The target was an endonuclease from Bacteroidota.

Target sequence: MKYYVYVLKSTMIEKHYVGFSTNVPRRLREHNAGKNRSTKPYRPYEILFIEAFDNKEGALSREKFLKSGQGREYIKKASWRNPPEADRLNTSPPMAGRI

Starting antibody Fv, numbered sequentially along each chain: VH: QVQLVQSGAEVKKPGASVKVSCKASGYTFTNNLIHWVRQAPGQGLEWMGRITLKGGITKYAPRLQDRVTMTRDTSTSTVYMELSSLRSEDTAVYYCARLPPTNDPTEDYWGQGTTVTVSS VL: DVVMTQSPLSLPVTLGQPASISCKSSQSLEFFGTLAFLNWFQQRPGQSPRRLIYEASKRDSGVPDRFSGSGSGTDFTLKISRVEAEDVGVYYCMQDVQSVYTFGQGTRLEIK

In silico complex, binder last:
């Protein structure tokens, strides 16, 4: 089973949302249908990028990083046009020193 | 029901600007994107950009971003597309469209098209 | 920019026979096999375009089930199981992965 950390970008204001799911298409639809309190006012959202993991622990660790101050800086520089290489969308995070 | 009604045909000289309007009506325009797509005679579809009706946030095709401006008037539910420094290759039918967000099953809606002719 | 390449560009088909249109993108339109950012549009003569397929394979409301989409990664196909006279027109694939969208060149379907 694959686990995904996903980052959405608002089309209305400069705002991002970081989430975790096994089914990103469903979660995107739910966000844009207004089912999430924090994203509802700034719909519609579009996917900025997604990262796949083979284990839940890796995905949760990455989600926590992306919600941190350092993660916000990473998100500002990221875009789907310059997605992580396929190996960076790997099944596990690298060593604790990956930043 | 959702309708997109566009302004009428325009004839322009090279170097001029054109501003095409698209009036939206119906239930679906809160939180929707309005796209502009053009089609030169005998040619395919070219995406020009998009604007949110409510927020007015734009994204433009890179090839056109220096010449295109999209705006909206929320009180009339109208979006506008202005293309400047017109050339003969800008002769086309210009469509506004409501295209749903990615993976949204709701129907797309298109305006009737506006013919813009650029000639000396 | 993502380049979308359709083939064939002209497709004459006998009524009642199947039709198949290929679309190839210069970059993957697929997110890990879970979401494909590929759409198919139909433009009948003298009309505005209409979306037929979203997410590579999902039919829009009111689209006949003789239309089907398939594919993954960079290679996608639109099929019409039995062409009817009303299917005459130009078909476009379009990617919506990025905030910059692109259409393929179009495939003109004609009855021979």
């Amino acid at each position: 089973m694959k686990y995904y950390v996903y980052v959405l970008k608002s089309t209305m204001i400069e705002k991002h949302y970081v989430g975790f799911s096994t089914n990103v298409p469903r979660r995107l639809r739910e966000h844009n249908a207004g089912k999430n309190r924090s994203t509802k006012p700034y719909r519609p959202y579009e996917i900025l990028f997604i990262e796949a993991f083979d284990n839940k622990e890796g995905a949760l660790s990455r989600e926590k990083f992306l919600k941190s101050g350092q993660g916000r800086e990473y998100i500002k520089k990221a875009s789907w046009r310059n997605p992580p290489e396929a190996d960076r969308l790997n099944t596990s995070p690298p060593m604790a020193g990956r930043i | 029901q959702v309708q997109l009604v566009q302004s009428g045909a325009e004839v322009k000289k090279p170097g001029a600007s054109v501003k095409v309007s698209c009036k939206a009506s119906g239930y679906t325009f809160t939180n929707n994107l309005i796209h502009w797509v053009r089609q030169a005679p005998g040619q395919g579809l070219e995406w020009m950009g998009r604007i949110t009706l409510k927020g007015g946030i734009t994204k433009y095709a890179p090839r056109l971003q220096d010449r295109v401006t999209m705006t909206r008037d929320t009180s009339t539910s109208t979006v506008y597309m202005e293309l400047s420094s017109l050339r003969s290759e800008d002769t086309a039918v210009y469509y506004c469209a409501r295209l749903p967000p990615t993976n949204d099953p709701t129907e797309d809606y298109w305006g009737q098209g506006t013919t813009v002719t650029v000639s000396s | 920019d993502v380049v979308m390449t359709q083939s064939p560009l002209s497709l004459p088909v006998t009524l009642g026979q199947p039709a198949s249109i290929s679309c190839k993108s210069s970059q993957s339109l697929e997110f890990f096999g879970t979401l494909a950012f590929l759409n198919w549009f139909q433009q009948r003569p003298g009309q505005s375009p209409r979306r037929l397929i979203y997410e590579a394979s999902k039919r829009d409301s009111g689209v006949p089930d003789r239309f089907s989409g398939s594919g993954s990664g960079t290679d996608f196909t639109l099929k019409i199981s039995r062409v009817e006279a009303e299917d005459v027109g130009v078909y476009y694939c379009m990617q919506d992965v990025q905030s910059v969208y692109t259409f393929g060149q179009g495939t003109r379907l004609e009855i021979k």

All structures and outcomes here were predicted by computation, and none was checked by experiment.

The first variant carried VL F32L, in CDR-L1, where the phenylalanine lay against Y4, I50, A52 and L89 of the target. Computed binding went down, and the start remained the working design. The variant could not be placed reliably on the target, but leucine probably covered this broad hydrophobic patch less well than the ring had.

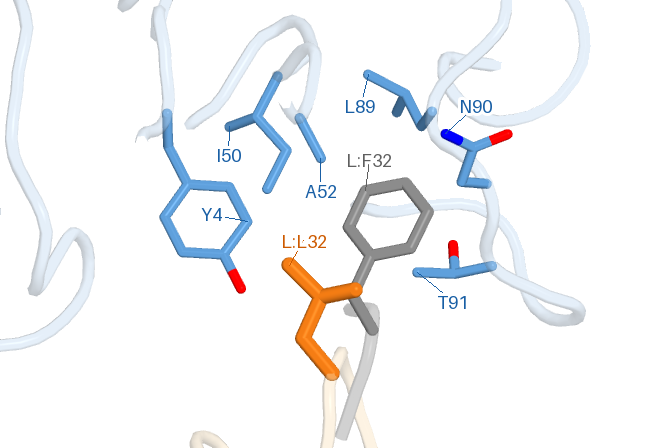
VL F32L, with the old side chain in gray, the new one in orange, and target Y4, I50, A52 and L89 in blue. Each close-up shows one of several predicted models, with close polar atoms joined by dashes; the text counts only contacts that most of the models share.

VH R50Y + VL T34H replaced a CDR-H2 arginine that formed a salt bridge with target E46 and a CDR-L1 threonine that touched target Y4 and P25. The pair scored below the working design. Its binding mode was uncertain. Tyrosine cannot supply the charge for the bridge, and histidine may have fitted poorly, but the two effects could not be separated.

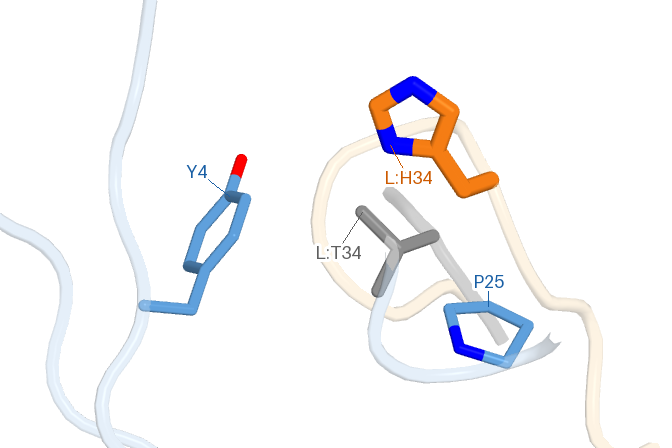
VL T34H beside target Y4 and P25.

In VH N31S + VH I57E, the original CDR-H1 asparagine rested against target R43, while the CDR-H2 isoleucine only grazed target T11 and M12. The result was a large predicted loss, with no dependable structure. Serine may have been too short to reach R43, or glutamate may have been poorly suited to the nonpolar side chain of M12.

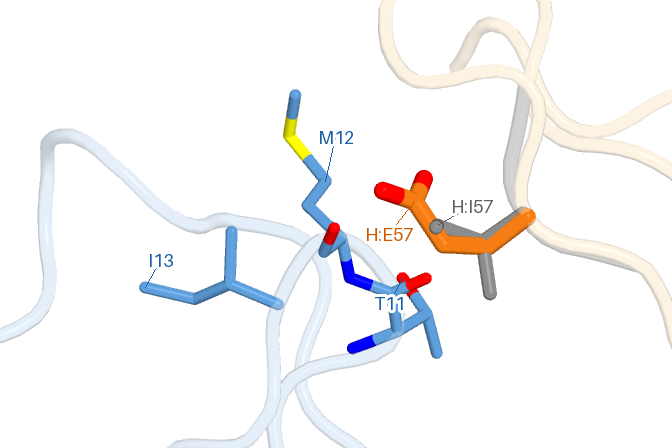
VH I57E overlaid on the working design's pose, near target T11, M12 and I13.

VH K54Y + VL Q98M changed a CDR-H2 lysine lying against target M12 and a CDR-L3 glutamine lying against target W80. This variant was expected to be a much weaker binder. Its contacts could not be established. Both new side chains can in principle suit such nonpolar partners, so the old contacts offered no clear explanation.

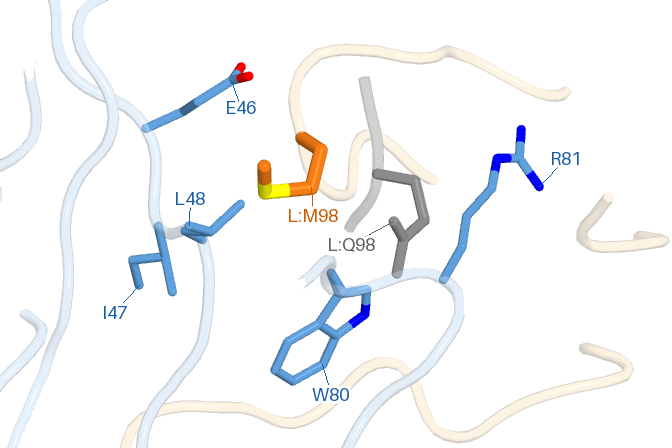
VL Q98M superimposed on the working design's pose, with target E46, I47, L48, W80 and R81.

VL F32W put a larger ring at the position touching target Y4, I50, A52 and L89. Computed binding fell sharply, and no convincing pose emerged. With leucine also disfavored, the site seemed to depend on the size and shape of phenylalanine more than on hydrophobicity alone.

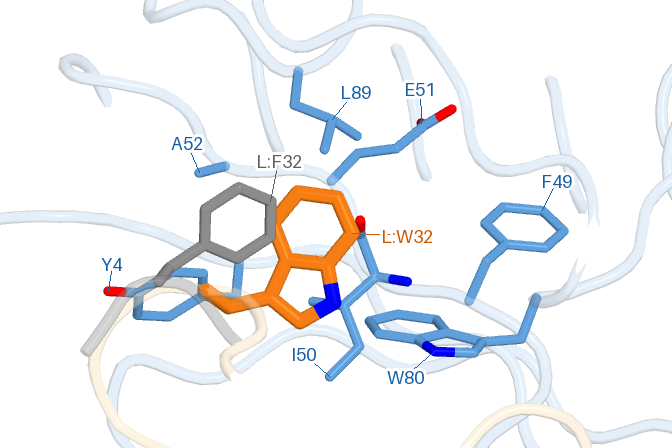
VL F32W laid onto the working design's pose, among target Y4, I50, A52, W80 and L89.

VL V100P altered a CDR-L3 valine that had no persistent contact with the target. It was predicted to be highly damaging, and the complex was poorly defined. Proline restricts the backbone and removes an amide hydrogen, so it may have distorted the loop that held VL V97 and Q98 against target W80.

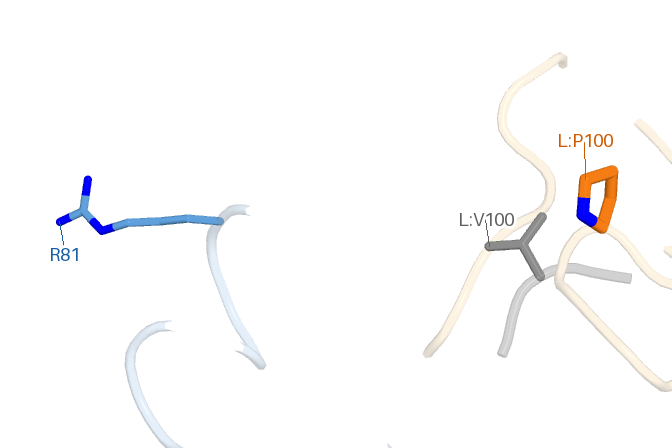
VL V100P, shown with target R81.

VH N31W replaced the asparagine beside target R43 with the bulkiest side chain. The variant scored far below the working design and had no trustworthy pose. Tryptophan can stack against arginine, but there may have been too little room for it here.

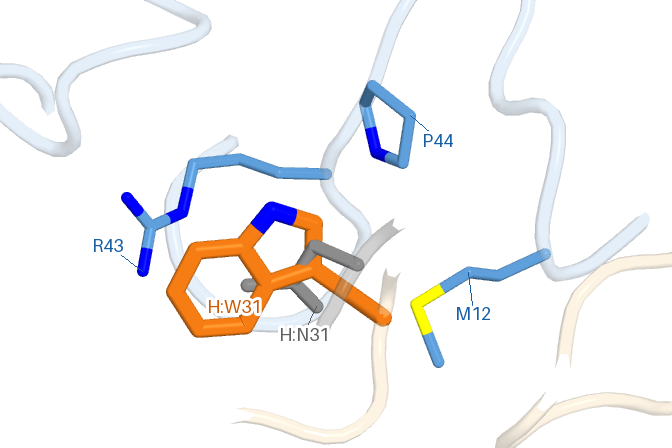
VH N31W near target M12, R43 and P44.

VH R50N changed only the arginine paired with target E46. The predicted loss was large. No new contacts could be assigned, but a short, neutral asparagine cannot form a salt bridge. Both variants lacking this arginine had fared worse, which suggested that the charge pair mattered.

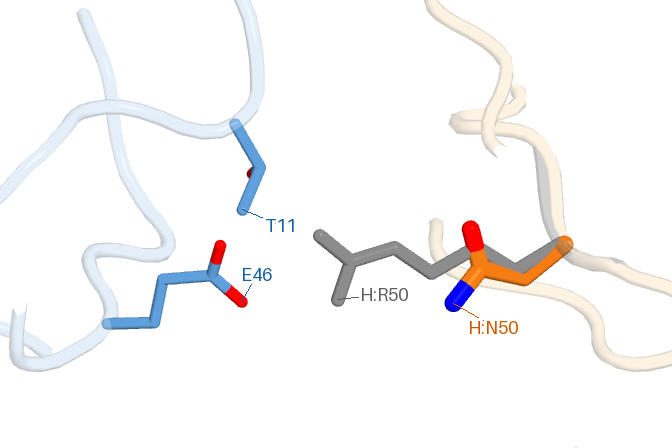
VH R50N overlaid on the working design's pose, with target T11 and E46.

VH K54W + VL K58W exchanged two lysines, the first touching target M12 and the second, in CDR-L2, sitting near the like charge of target R29. Computed binding dropped steeply, and the variant's placement was unresolved. Any relief of repulsion was apparently outweighed. An aromatic residue at VH 54 had now twice accompanied a large loss, though never as the sole mutation.

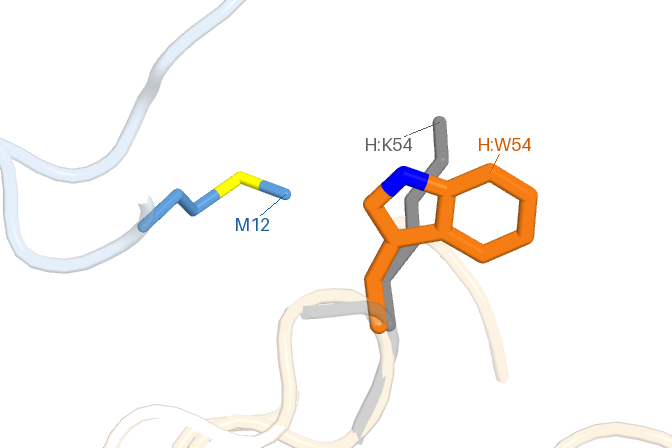
VH K54W superimposed on the working design's pose, next to target M12.

VH P101I + VL T34M changed the CDR-H3 proline resting on target P44 and the CDR-L1 threonine touching target Y4 and P25. This gave a predicted gain, and both mutations entered the working design. The pose shifted. VH I101 kept the contact with P44, VL M34 reached target V24 and I50 as well as Y4 and P25, and VH N103 came to lie against target R29. The long, flexible methionine plausibly filled more of the hydrophobic surface, although neither mutation could be credited alone.

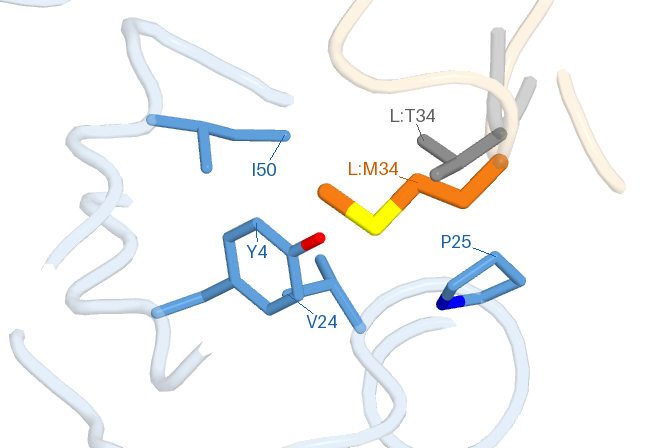
VL T34M with target Y4, V24, P25 and I50.

VH G55L added a side chain to a CDR-H2 glycine that only brushed target M12. The variant was expected to be a weaker binder than the new working design and was not kept. Leucine did settle against M12, so the contacts did not explain the loss. The loop may have needed a backbone conformation more accessible to glycine.

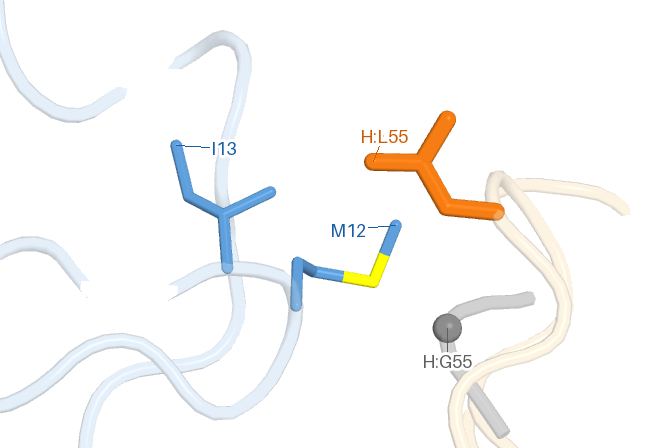
VH G55L beside target M12 and I13.

VH P105Y + VL Q27D involved residues in CDR-H3 and CDR-L1, neither of which touched the target consistently. The combination was predicted to be very damaging. The binder moved on the target, with VH Y105 just reaching target R29 and VL D27 still making no lasting contact. An indirect cause seemed likely, perhaps a change in the shape of CDR-H3 without its proline.

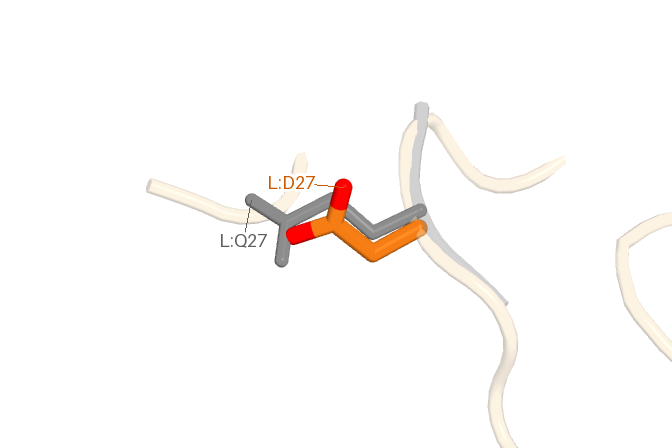
VL Q27D, with the old binder laid onto the new pose and no target residue close enough to draw.

VH P105G + VL V100I changed the same proline along with the CDR-L3 valine, which also lacked a stable target contact. The variant scored well below the working design. Neither new residue engaged the target, and VH N103 lost its contact with target L28. This fitted a role for the proline in bracing CDR-H3, but the isoleucine could also have contributed.

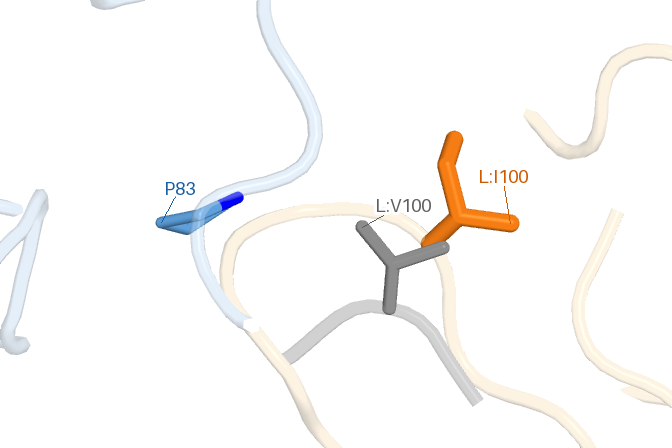
VL V100I, shown with target P83.

VL F31D + VL F37K placed charges at two CDR-L1 phenylalanines, which lay against target I50 and I47, respectively. A large predicted loss followed, and no reliable complex was obtained. Charged groups are costly to strip of water and gain little from isoleucine neighbors, which probably made them poor substitutes for the rings.

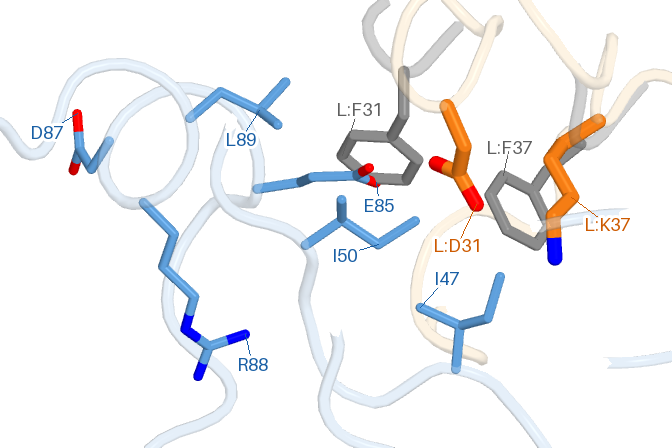
VL F31D + VL F37K with target I47, I50, E85, D87, R88 and L89.

Next came VH I57Y + VH N103D. In the working design, the isoleucine touched target M12, while the CDR-H3 asparagine lay against target L28 and R29 and hydrogen-bonded to the R29 backbone. Computed binding went down by a wide margin, leaving the pose uncertain. The aspartate side chain cannot donate a hydrogen bond as asparagine does, and tyrosine may have crowded M12. Either could have been responsible.

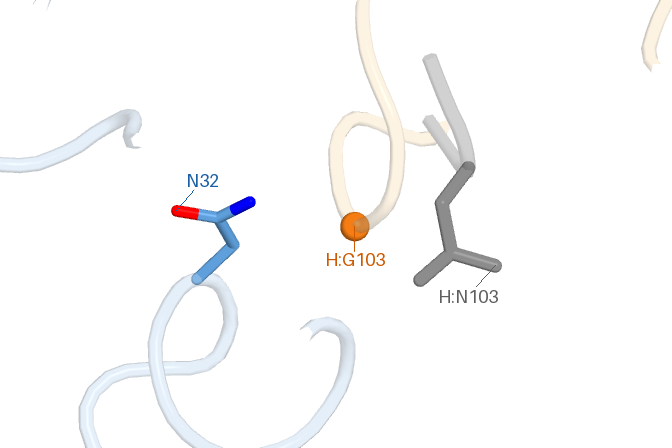
VH N103G, with the old binder laid onto the new pose, near target N32.

That last substitution at VH 103 can be set beside VH N103G, which was in fact tried just before it, on the same working design. This single mutation removed the asparagine side chain from target L28 and R29. It scored below the working design and, like the pair, was not kept. Glycine only skimmed target N32, while VH T102 met target L28 and VL E55 formed a salt bridge with target R29. These contacts apparently did not make up for the asparagine's packing and hydrogen bond.

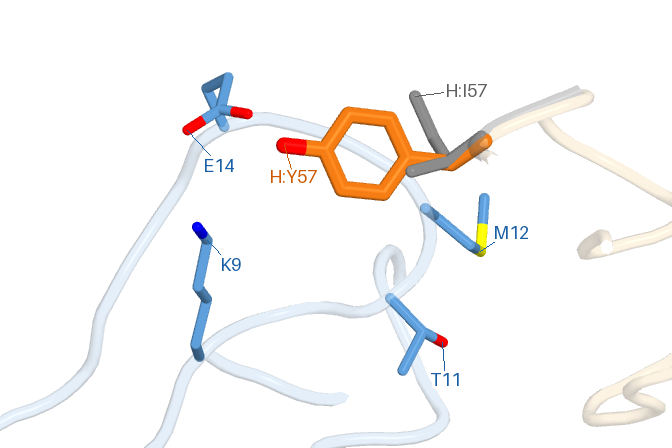
VH I57Y overlaid on the working design's pose, with target K9, T11, M12 and E14.

VL V97F enlarged a CDR-L3 valine that by then made only glancing contact with target W80 and P83. The mutation was predicted to be advantageous and joined the working design. In a shifted pose, F97 lay against target R81 and made backbone hydrogen bonds to W80 and R81. VL F31 and F37 also met R81, and VL S99 met W80, while VL M34 lost its contact with target I50. The added ring probably helped to gather an aromatic cluster around the arginine, whose flat, charged end suits such partners.

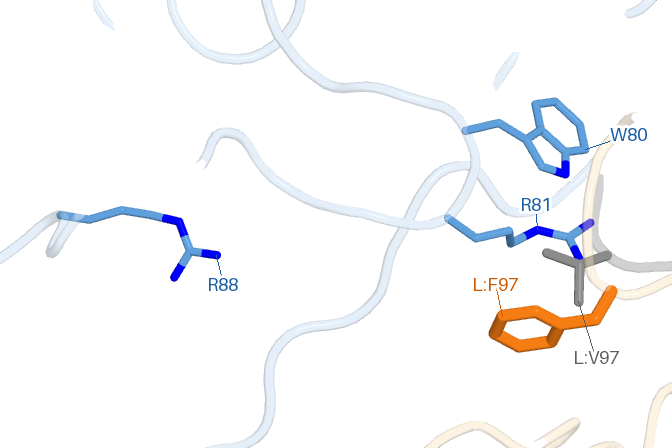
VL V97F with target W80, R81 and R88.

The best design overall was VH P101I + VL T34M + VL V97F. It was expected to be a much stronger binder than the start, and its interface was modelled with moderate confidence.

Final sequence: VH: QVQLVQSGAEVKKPGASVKVSCKASGYTFTNNLIHWVRQAPGQGLEWMGRITLKGGITKYAPRLQDRVTMTRDTSTSTVYMELSSLRSEDTAVYYCARLPITNDPTEDYWGQGTTVTVSS VL: DVVMTQSPLSLPVTLGQPASISCKSSQSLEFFGMLAFLNWFQQRPGQSPRRLIYEASKRDSGVPDRFSGSGSGTDFTLKISRVEAEDVGVYYCMQDFQSVYTFGQGTRLEIK

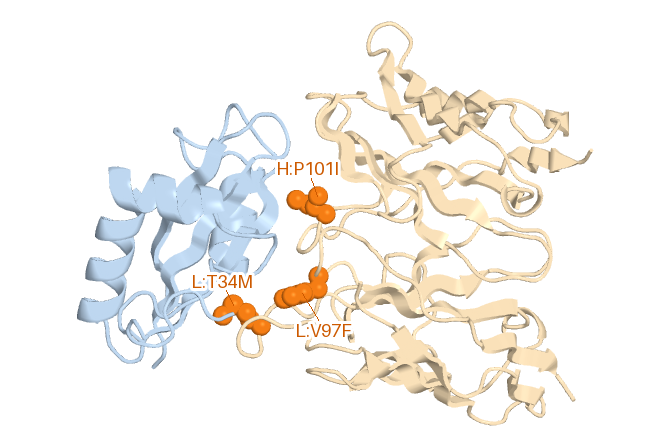
The final complex, with the target in pale blue, the binder in pale orange, and the side chains that differ from the start as orange spheres.

The predictions favored a binder that covered the target's hydrophobic strands with CDR-L1. VL F31 lay on target I47, F49 and I50, and VL F32 on target Y4, I50, E51 and A52, where phenylalanine was preferred to both leucine and tryptophan. VL M34 and L35 extended this nonpolar surface to the helix at target P25. The methionine was favored together with VH I101, which lay against target P44 and E46. At the target's W80 and R81 loop, phenylalanine was preferred to valine at VL 97.

The favored polar residues were arginine at VH 50, opposite target E46, and asparagine at VH 103, hydrogen-bonded to the backbone of target R29. Around target T11 and M12, the best design retained VH T52, K54, G55 and I57.

On the evidence of single mutations, the predictions argued against removing the VH R50 charge or the VH N103 side chain, against tryptophan at VH 31 or leucine at VH 55, and against proline at VL 100. Less certainly, because the mutations came in pairs, they argued against charges at VL 31 and 37, aromatic residues at VH 54, and replacing VH I57 or P105.